Comparing nanobody variants against a CENP-V/GFA protein

The target is a CENP-V/GFA domain-containing protein from Mesorhizobium.

Target sequence: MALSGHCMCGAVTWTYSGVIIRNLVCHCADCQRATSSPFTAFLGLRPDDLSWAGDIRHYESSTDTFRGFCPSCGTRLYFRSTRWSSEIHVHAATLTDPGDYRPDAQVFMRSRLKWLDRLPSIPTHDGFQKQPARRSGA

Starting nanobody, numbered sequentially along its chain: DVQLVESGGGLVQPGGSLRLSCVASGFILGEADMGWVRQAPGKGLEWVSEISRRGETEYADSVKGRFAISRDNAKNTLYLQMNRLKPEDTAVYYCARGYELPNLLGYAGQGTQVTVSS

Predicted structure:
Amino acid sequence: MALSGHCMCGAVTWTYSGVIIRNLVCHCADCQRATSSPFTAFLGLRPDDLSWAGDIRHYESSTDTFRGFCPSCGTRLYFRSTRWSSEIHVHAATLTDPGDYRPDAQVFMRSRLKWLDRLPSIPTHDGFQKQPARRSGA
Amino acid sequence: DVQLVESGGGLVQPGGSLRLSCVASGFILGEADMGWVRQAPGKGLEWVSEISRRGETEYADSVKGRFAISRDNAKNTLYLQMNRLKPEDTAVYYCARGYELPNLLGYAGQGTQVTVSS
Repeated sequence: MALSGHCMCGAVTWTYSGVIIRNLVCHCADCQRATSSPFTAFLGLRPDDLSWAGDIRHYESSTDTFRGFCPSCGTRLYFRSTRWSSEIHVHAATLTDPGDYRPDAQVFMRSRLKWLDRLPSIPTHDGFQKQPARRSGA
Repeated sequence: DVQLVESGGGLVQPGGSLRLSCVASGFILGEADMGWVRQAPGKGLEWVSEISRRGETEYADSVKGRFAISRDNAKNTLYLQMNRLKPEDTAVYYCARGYELPNLLGYAGQGTQVTVSS
């Protein structure tokens, strides 16, 4: 099964030829901060089967732990740690088709943002055709 | 930039107590999910305990009731109080952060050695 993905601007691309080790959705505080989002979805991949093209920069977020991103557009690309050297975790939203992603589990549920529970009950729009209502008093 | 430095290990008799410290620099410890993992000689890493940024704690069954994780955000320091120590608690102990915690450390710097023997 071959997978591929890229950053927002296309300067970084990746391809993967192996099996997926695990698909995890992570709610931890660090993942929230790193992506500026309530959680992130990861593909757990074997490093030896993953190929990158383009320049990737990283931030060392903890000892021997790196969070990669595209320096041109800022897209978050991966999490890896030499302390978890059997896997590299690639942000699933960078898949060529992110709709193909199938999560296996969620981790750090204790840090999950509780307002996510309200999402099914707030108004929805299929696109931006209607202007969403402003917050009260705005 | 980012460092986690463990200390407080040592040699202790069965039934004894130790308090481990992990001093963080380069990030705000109180805004992270933090935890302790350990590696006994010749074995893989074992998750021990975790504290969420909101202060909620969890423990491995093997240490529940004997160990207590805590933190002092003013000192940017994580603690593990270990009571009623057993020989099977002998390991190098590491503190760790966030997504790297659950399964995790093939290598974590120096750690702190705890040896429980009579």

Every structure and binding outcome described here is a computational prediction, not a measurement.

The first variant, Gly106Tyr, is predicted to bind worse than the starting design. The binder's Gly106 only grazes the target's Arg83, and with tyrosine there the nanobody cannot be placed reliably on the target. The ring may be too bulky, or the backbone may need glycine's flexibility. The starting design remains the best design so far.

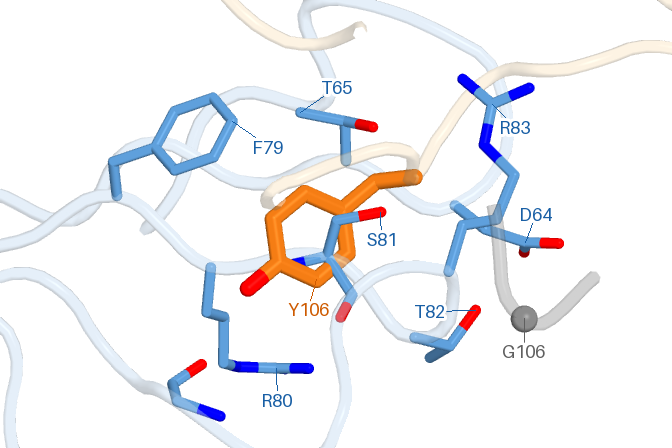
Gly106Tyr overlaid on the earlier pose near target Thr82, Arg83 and Glu87, with the old side chain gray, the new one orange and target residues blue. Dashes in these pictures mark polar contacts in a single prediction; the text follows the consensus of the predictions, so the two can differ.

Glu100Leu is also predicted to bind worse. The binder's Glu100 hydrogen bonds with target Ser62 and Thr65 and forms a salt bridge with target Arg83. Leucine's hydrocarbon side chain can make neither kind of interaction, which probably explains why the modelled complex becomes uncertain. Glutamate stays.

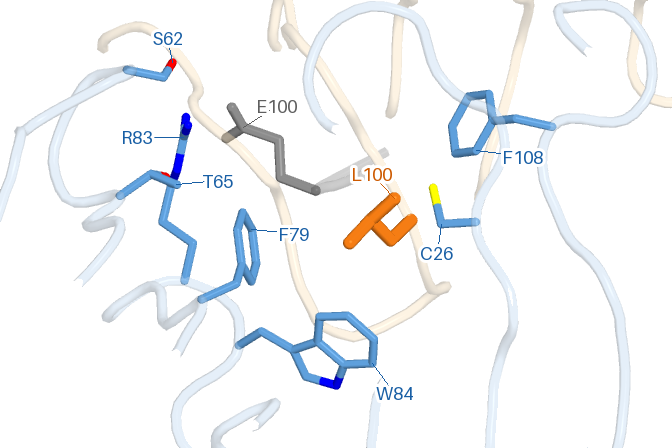
Glu100Leu overlaid on the earlier pose, with target Ser62, Thr65 and Arg83.

Arg53Tyr + Glu58Asp + Leu105Glu is predicted to bind better. At binder position 53, tyrosine keeps arginine's contact with target Ala29, gives up a hydrogen bond to Gln32 and gains contact with Ser111. The binder's shorter Asp58 preserves the packing and salt bridge that Glu58 makes with target Arg110.

The contacts change most at binder position 105. Leucine merely brushes target Arg83, whereas glutamate makes a backbone-to-backbone hydrogen bond with it, rests against target Trp84 and hydrogen bonds to both the backbone and side chain of target Ser86. A possible cost is the like charge of target Glu87 nearby. Elsewhere, binder Arg54 gains a hydrogen bond to the backbone of target Arg112. Because the mutations arrive together, this comparison cannot credit any one of them. All three are carried forward in the best design so far.

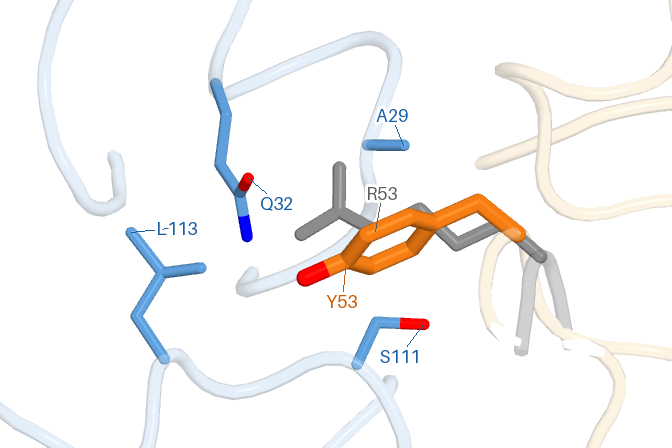
Arg53Tyr with target Ala29, Gln32, Ser111 and Leu113.

With Tyr99Trp, the nanobody is predicted to bind far worse. Its Tyr99 nestles among the target's Leu24, Cys26, Cys31, Phe42, Phe79, Trp84, His89 and Val107, and hydrogen bonds to His89. Such a largely hydrophobic pocket with a polar partner suits an aromatic ring tipped with a hydroxyl. Tryptophan is probably too broad for it, and the variant, which yields no dependable binding arrangement, is dropped.

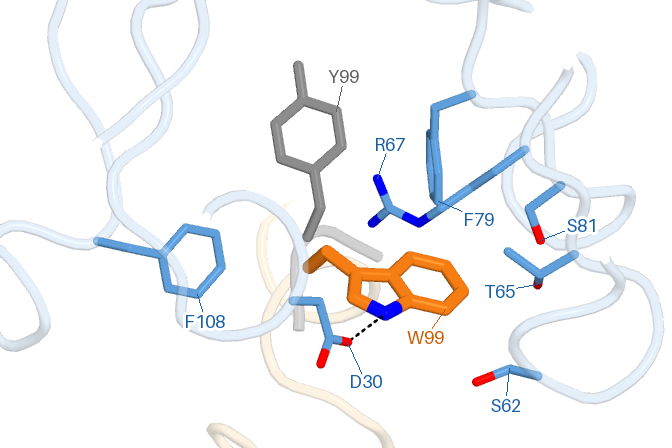
Tyr99Trp with target Asp30, Arg67, Phe79 and Phe108.

Ser52Glu is likewise predicted to bind far worse. The binder's small Ser52 makes only glancing contact with target Ser111, and the glutamate variant has no trustworthy placement. A longer, charged side chain may crowd this spot or repel the binder's own acidic residues. Serine is kept, a reminder that sparse contact need not mean spare room.

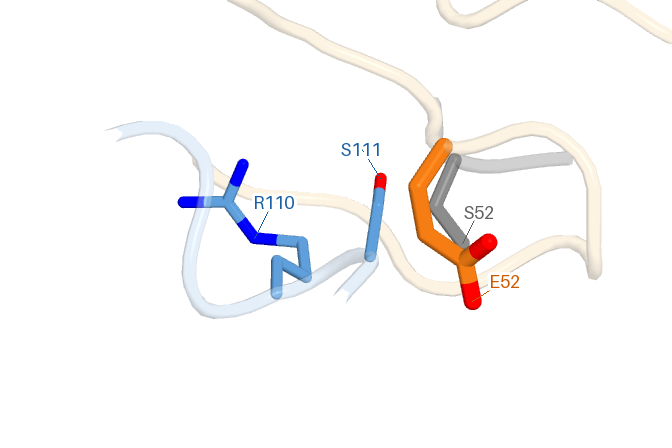
Ser52Glu beside target Arg110 and Ser111.

Asp58Asn makes predicted binding far worse. The binder's Asp58 lies against target Arg110 and pairs with its positive charge. Asparagine is nearly the same size but neutral, so loss of the salt bridge is the likeliest cause, although the new complex is too uncertain to show what replaces it. Aspartate is retained.

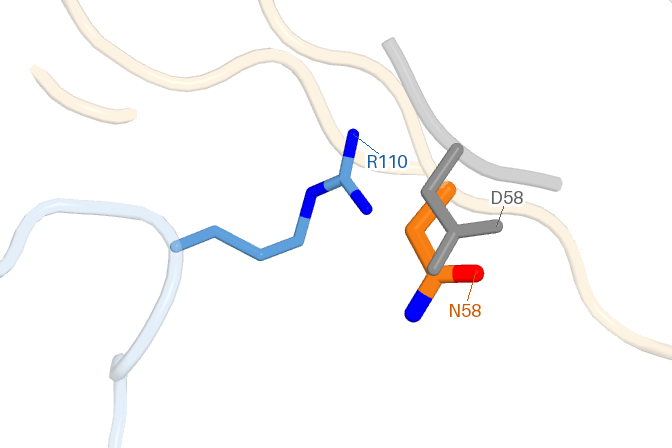
Asp58Asn beside target Arg110.

The Asn103Ala variant is predicted to bind better and becomes the best design so far. The binder's Asn103 touches target Trp84, while alanine makes no consistent target contact in this variant, so the contacts do not explain the gain. Perhaps a small nonpolar residue lets the loop settle more easily, or avoids stripping water from an amide beside the aromatic ring.

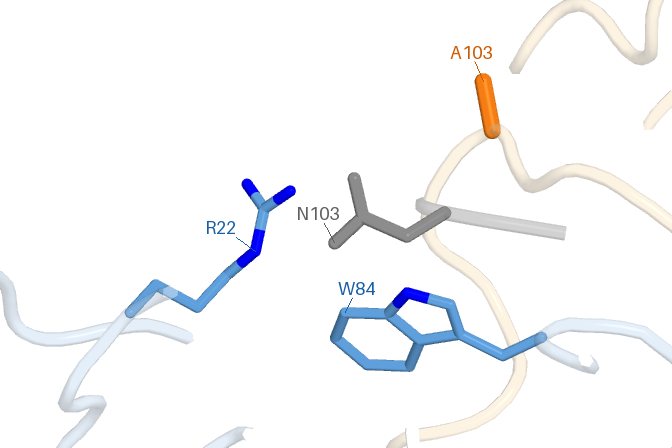
Asn103Ala with target Arg22 and Trp84.

Asp33Phe is predicted to bind far worse than that design. The binder's Asp33 fits against target Cys28 and Phe108 while hydrogen bonding to Ser111 and the backbone of Ala29. Phenylalanine cannot make those bonds and needs much more space, and either problem could explain why no convincing complex emerges. The mutation is not kept.

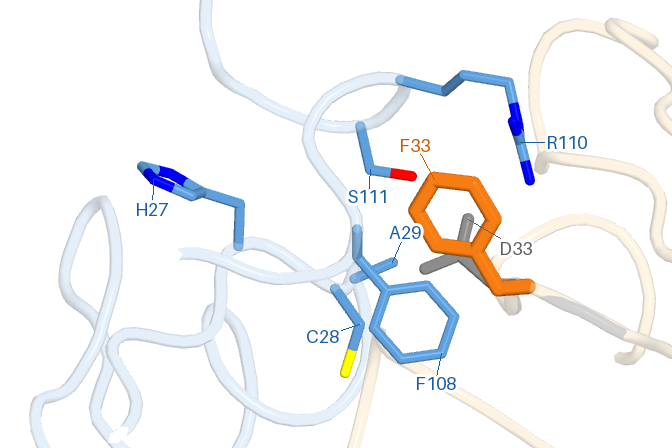
Asp33Phe overlaid on the earlier pose, with target Cys28, Ala29, Phe108 and Ser111.

Asp58Glu, which restores the starting residue, is predicted to bind worse. Both acids lie against target Arg110 and form a salt bridge with it, so the contacts do not distinguish them. The shorter aspartate may hold its charge in place with less loss of flexibility. By isolating this position, the variant suggests that Glu58Asp contributes to the earlier three-mutation gain, and Asp58 stays in the binder.

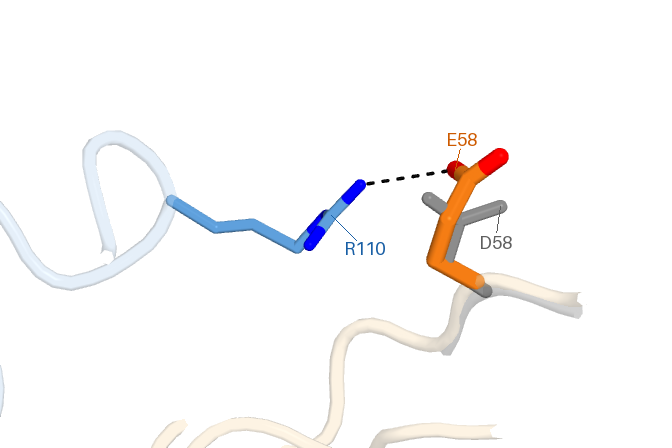
Asp58Glu beside target Arg110.

With Gly98Val, predicted binding is far worse. The binder's Gly98 sits just within reach of target Cys28, Asp30 and Phe108. Valine presses against Phe108, but its neighbours shift: binder Asp33 loses its packing with target Cys28 and Phe108, and binder Glu50 loses Phe108 too. New contacts from binder Asp33 to target Ala29 and from binder Pro102 to target Trp84 evidently do not compensate. Glycine, which is retained, probably lets the surrounding residues approach the target closely.

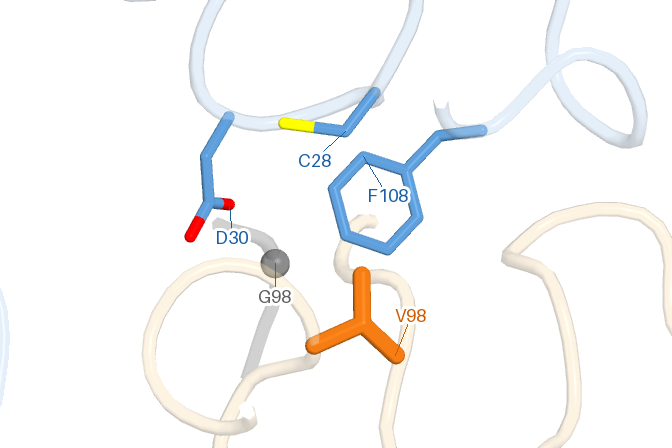
Gly98Val with target Cys28, Asp30 and Phe108.

Tyr99Ile is predicted to bind worse. Isoleucine reaches only target Cys28 and Phe79, giving up most of tyrosine's pocket and the hydrogen bond to His89. Binder Asp33 also loses its packing with target Cys28 and Phe108, as does binder Arg97 with target Ser62. There are gains, including a hydrogen bond from binder Glu105 to target Ser85, but the variant is set aside. A hydrophobic side chain seems insufficient without tyrosine's reach and shape.

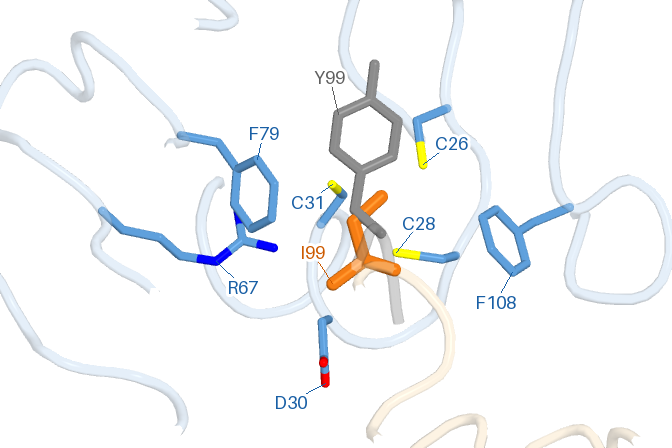
Tyr99Ile with target Cys26, Cys28, Cys31 and Phe79.

The Glu50Phe variant is predicted to bind far worse. The binder's Glu50 contacts target Phe108 and forms a salt bridge with Arg110. An aromatic ring might seem a natural partner for Phe108, but it removes the charge and adds bulk, and the nanobody's position becomes uncertain. The target's Arg110 appears to favor acidic partners at both binder positions 50 and 58. Glu50 remains.

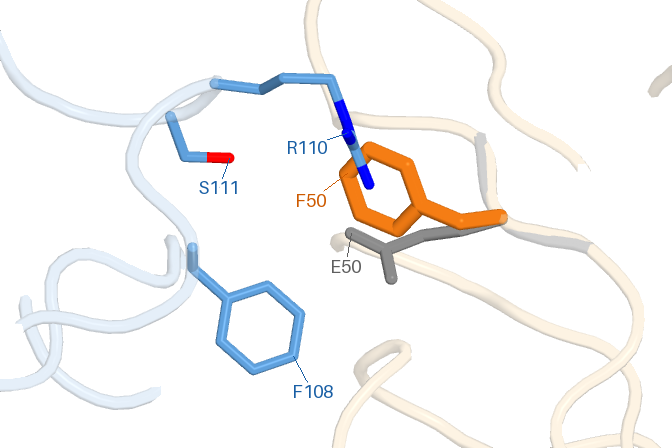
Glu50Phe overlaid on the earlier pose, with target Phe108, Arg110 and Ser111.

Tyr99Trp, now made in the design carrying Ala103, is again predicted to bind far worse and is discarded. Tyrosine's extensive packing and its hydrogen bond to target His89 once more give way to an unreliable model. The nearby alanine apparently does nothing to help the pocket accept a larger ring.

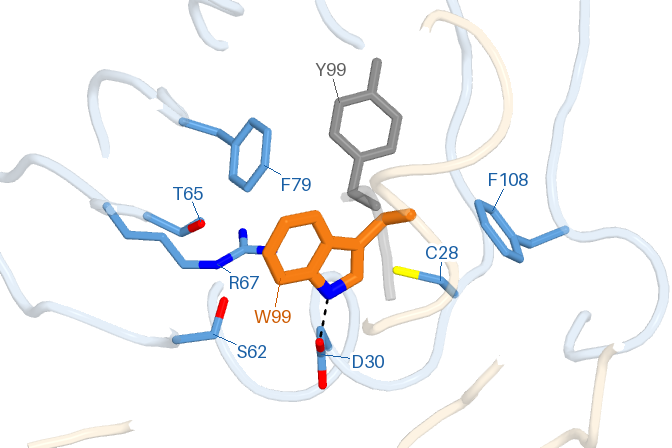
Tyr99Trp with target Cys28, Asp30, Phe79 and Phe108.

Glu100Trp is predicted to bind far worse as well. Glutamate's hydrogen bonds to target Ser62 and Thr65 and its salt bridge with Arg83 disappear, and tryptophan only skims target Phe108. Binder Tyr99 also loses touch with target Leu24, although binder Arg54 and Glu105 gain packing with target Ser111 and Arg83, respectively. Together with the leucine result, this suggests that hydrophobic surface cannot replace the polar network here. Glutamate is kept.

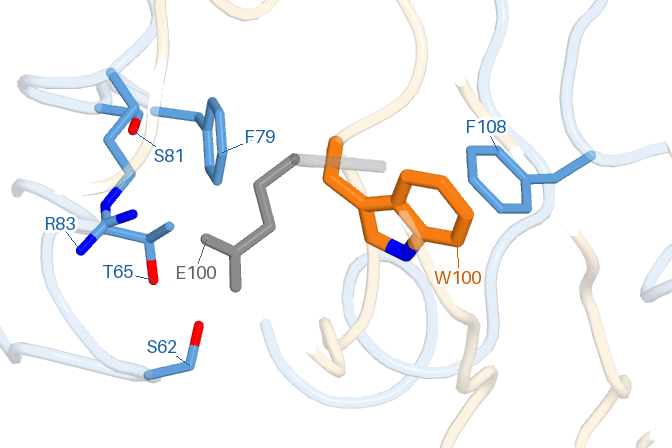
Glu100Trp with target Ser62, Thr65, Arg83 and Phe108.

For Asp58Trp, the prediction is far worse binding. A large neutral ring replaces the binder's salt-bridge partner for target Arg110, and no reliable complex results. Both neutral replacements at this position fare much worse than aspartate, whereas glutamate costs less. Charge therefore seems to matter most and length second, and aspartate stays.

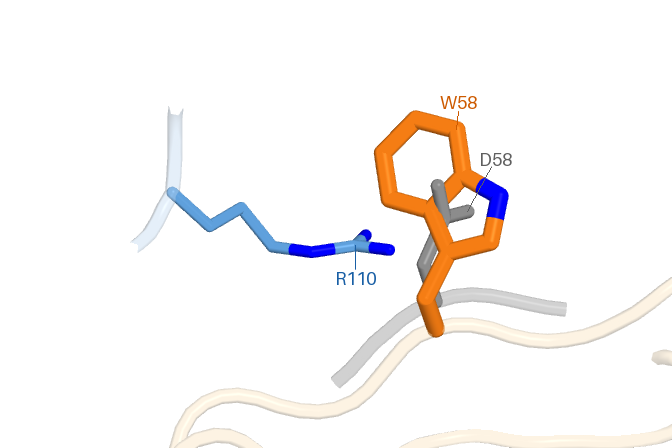
Asp58Trp beside target Arg110.

Pro102Leu is predicted to bind better. The binder's Pro102 touches target Phe108 in the starting design but has no persistent target contact in the best design so far. Leucine reaches the target's Trp84, Val107 and Phe108, a hydrophobic patch bordering the pocket that holds binder Tyr99. Covering that patch plausibly accounts for the gain, and releasing proline's backbone constraint may help. This variant becomes the best design so far.

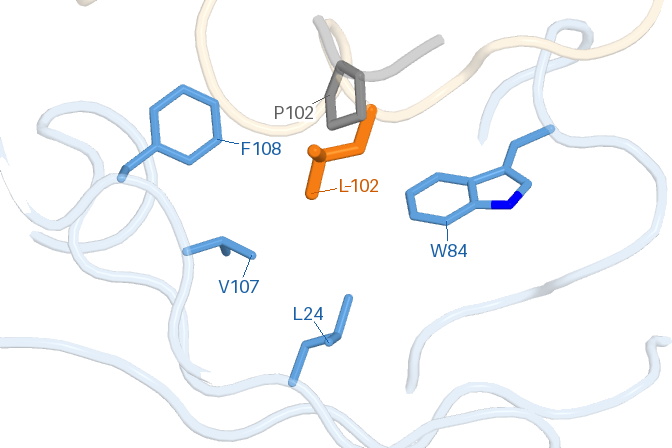
Pro102Leu with target Leu24, Trp84, Val107 and Phe108.

Glu50Tyr + Gly98Ile + Tyr99Phe is predicted to bind far worse. The combination removes a salt bridge to target Arg110, adds bulk where glycine lies near target Cys28, Asp30 and Phe108, and deletes the hydroxyl that can hydrogen bond to target His89. The model is too uncertain to assign new contacts. Earlier variants make the first two mutations plausible liabilities, but none can be singled out, and the effect of Tyr99Phe alone is unknown. All three are dropped.

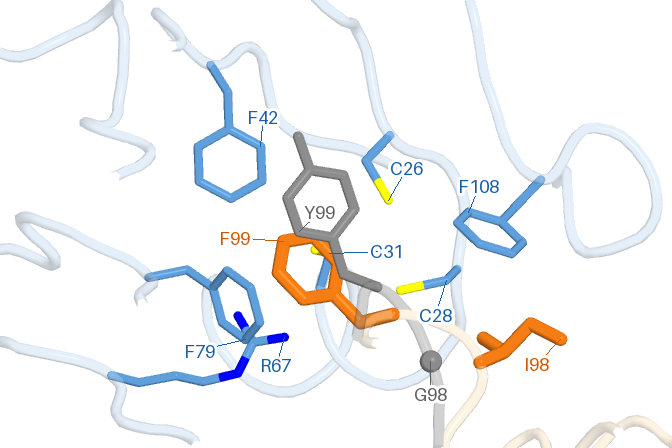
Tyr99Phe + Gly98Ile with target Cys26, Cys28, Phe42, Phe79 and Phe108.

With Glu105Thr, the nanobody is predicted to bind worse. Threonine removes the negative charge near target Glu87, but keeps only faint contact with target Arg83, Trp84 and Ser86, where glutamate provides packing and hydrogen bonds. A backbone hydrogen bond appears between binder Cys95 and target Arg83. Glutamate's longer reach seems worth more than any repulsion it brings, so it is retained.

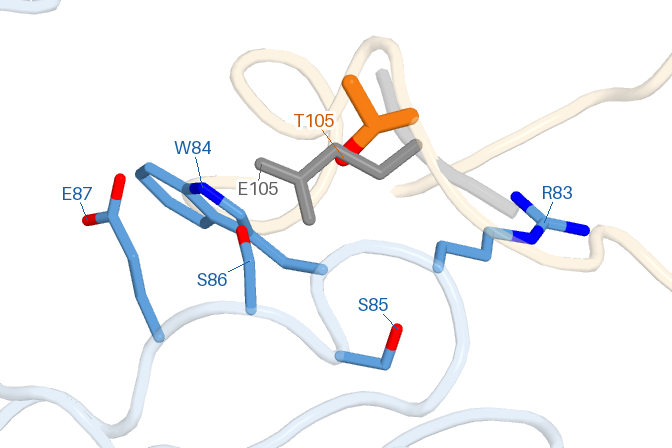
Glu105Thr with target Arg83, Trp84, Ser86 and Glu87.

The best design overall carries Arg53Tyr + Glu58Asp + Pro102Leu + Asn103Ala + Leu105Glu. It is predicted to bind far better than the starting nanobody, and its interface is modelled with confidence.

Final sequence: DVQLVESGGGLVQPGGSLRLSCVASGFILGEADMGWVRQAPGKGLEWVSEISYRGETDYADSVKGRFAISRDNAKNTLYLQMNRLKPEDTAVYYCARGYELLALEGYAGQGTQVTVSS

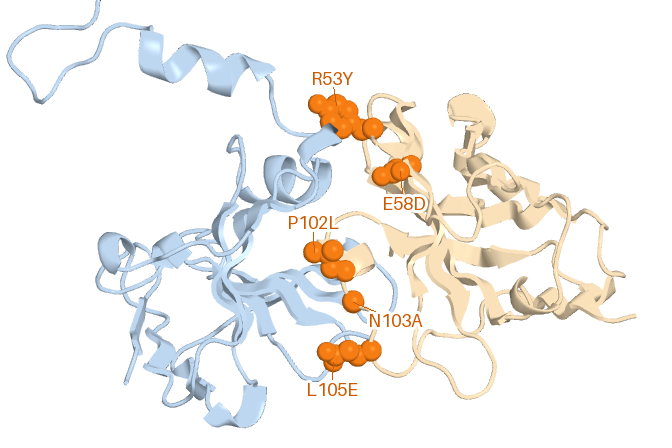
The whole final complex, with the target pale blue, the binder pale orange and the side chains that differ from the start as orange spheres.

Against this target, the predictions favor a hydrophobic centre surrounded by well-matched polar contacts. At the centre, binder Tyr99 fills the pocket that includes target Phe42, Phe79 and Trp84, and hydrogen bonds to His89. Beside it, binder Leu101 meets target Phe108, and binder Leu102 covers target Trp84, Val107 and Phe108. Alanine is preferred to asparagine at binder position 103, where it rests against target Arg83 and Trp84 in the final model.

Around that centre, the predictions favor acidic binder residues at specific sites: Asp33 for target Ser111 and the Ala29 backbone, Glu50 and the short Asp58 for target Arg110, Glu100 for target Ser62, Thr65 and Arg83, and Glu105 for the target loop from Arg83 to Ser86. Binder Glu31 and Arg97 add salt bridges to target Arg33 and Asp30, respectively, though no variant tests them. Binder Tyr53 lies against target Ala29 and Ser111, but its own contribution is never isolated.

The predictions disfavor replacing the tested acids with neutral residues, even one as similar as asparagine is to aspartate, and exchanging binder Tyr99 for a larger ring or a short branched chain. They also favor keeping the binder's Ser52, Gly98 and Gly106 small, since the larger side chain tried at each gives worse predicted binding.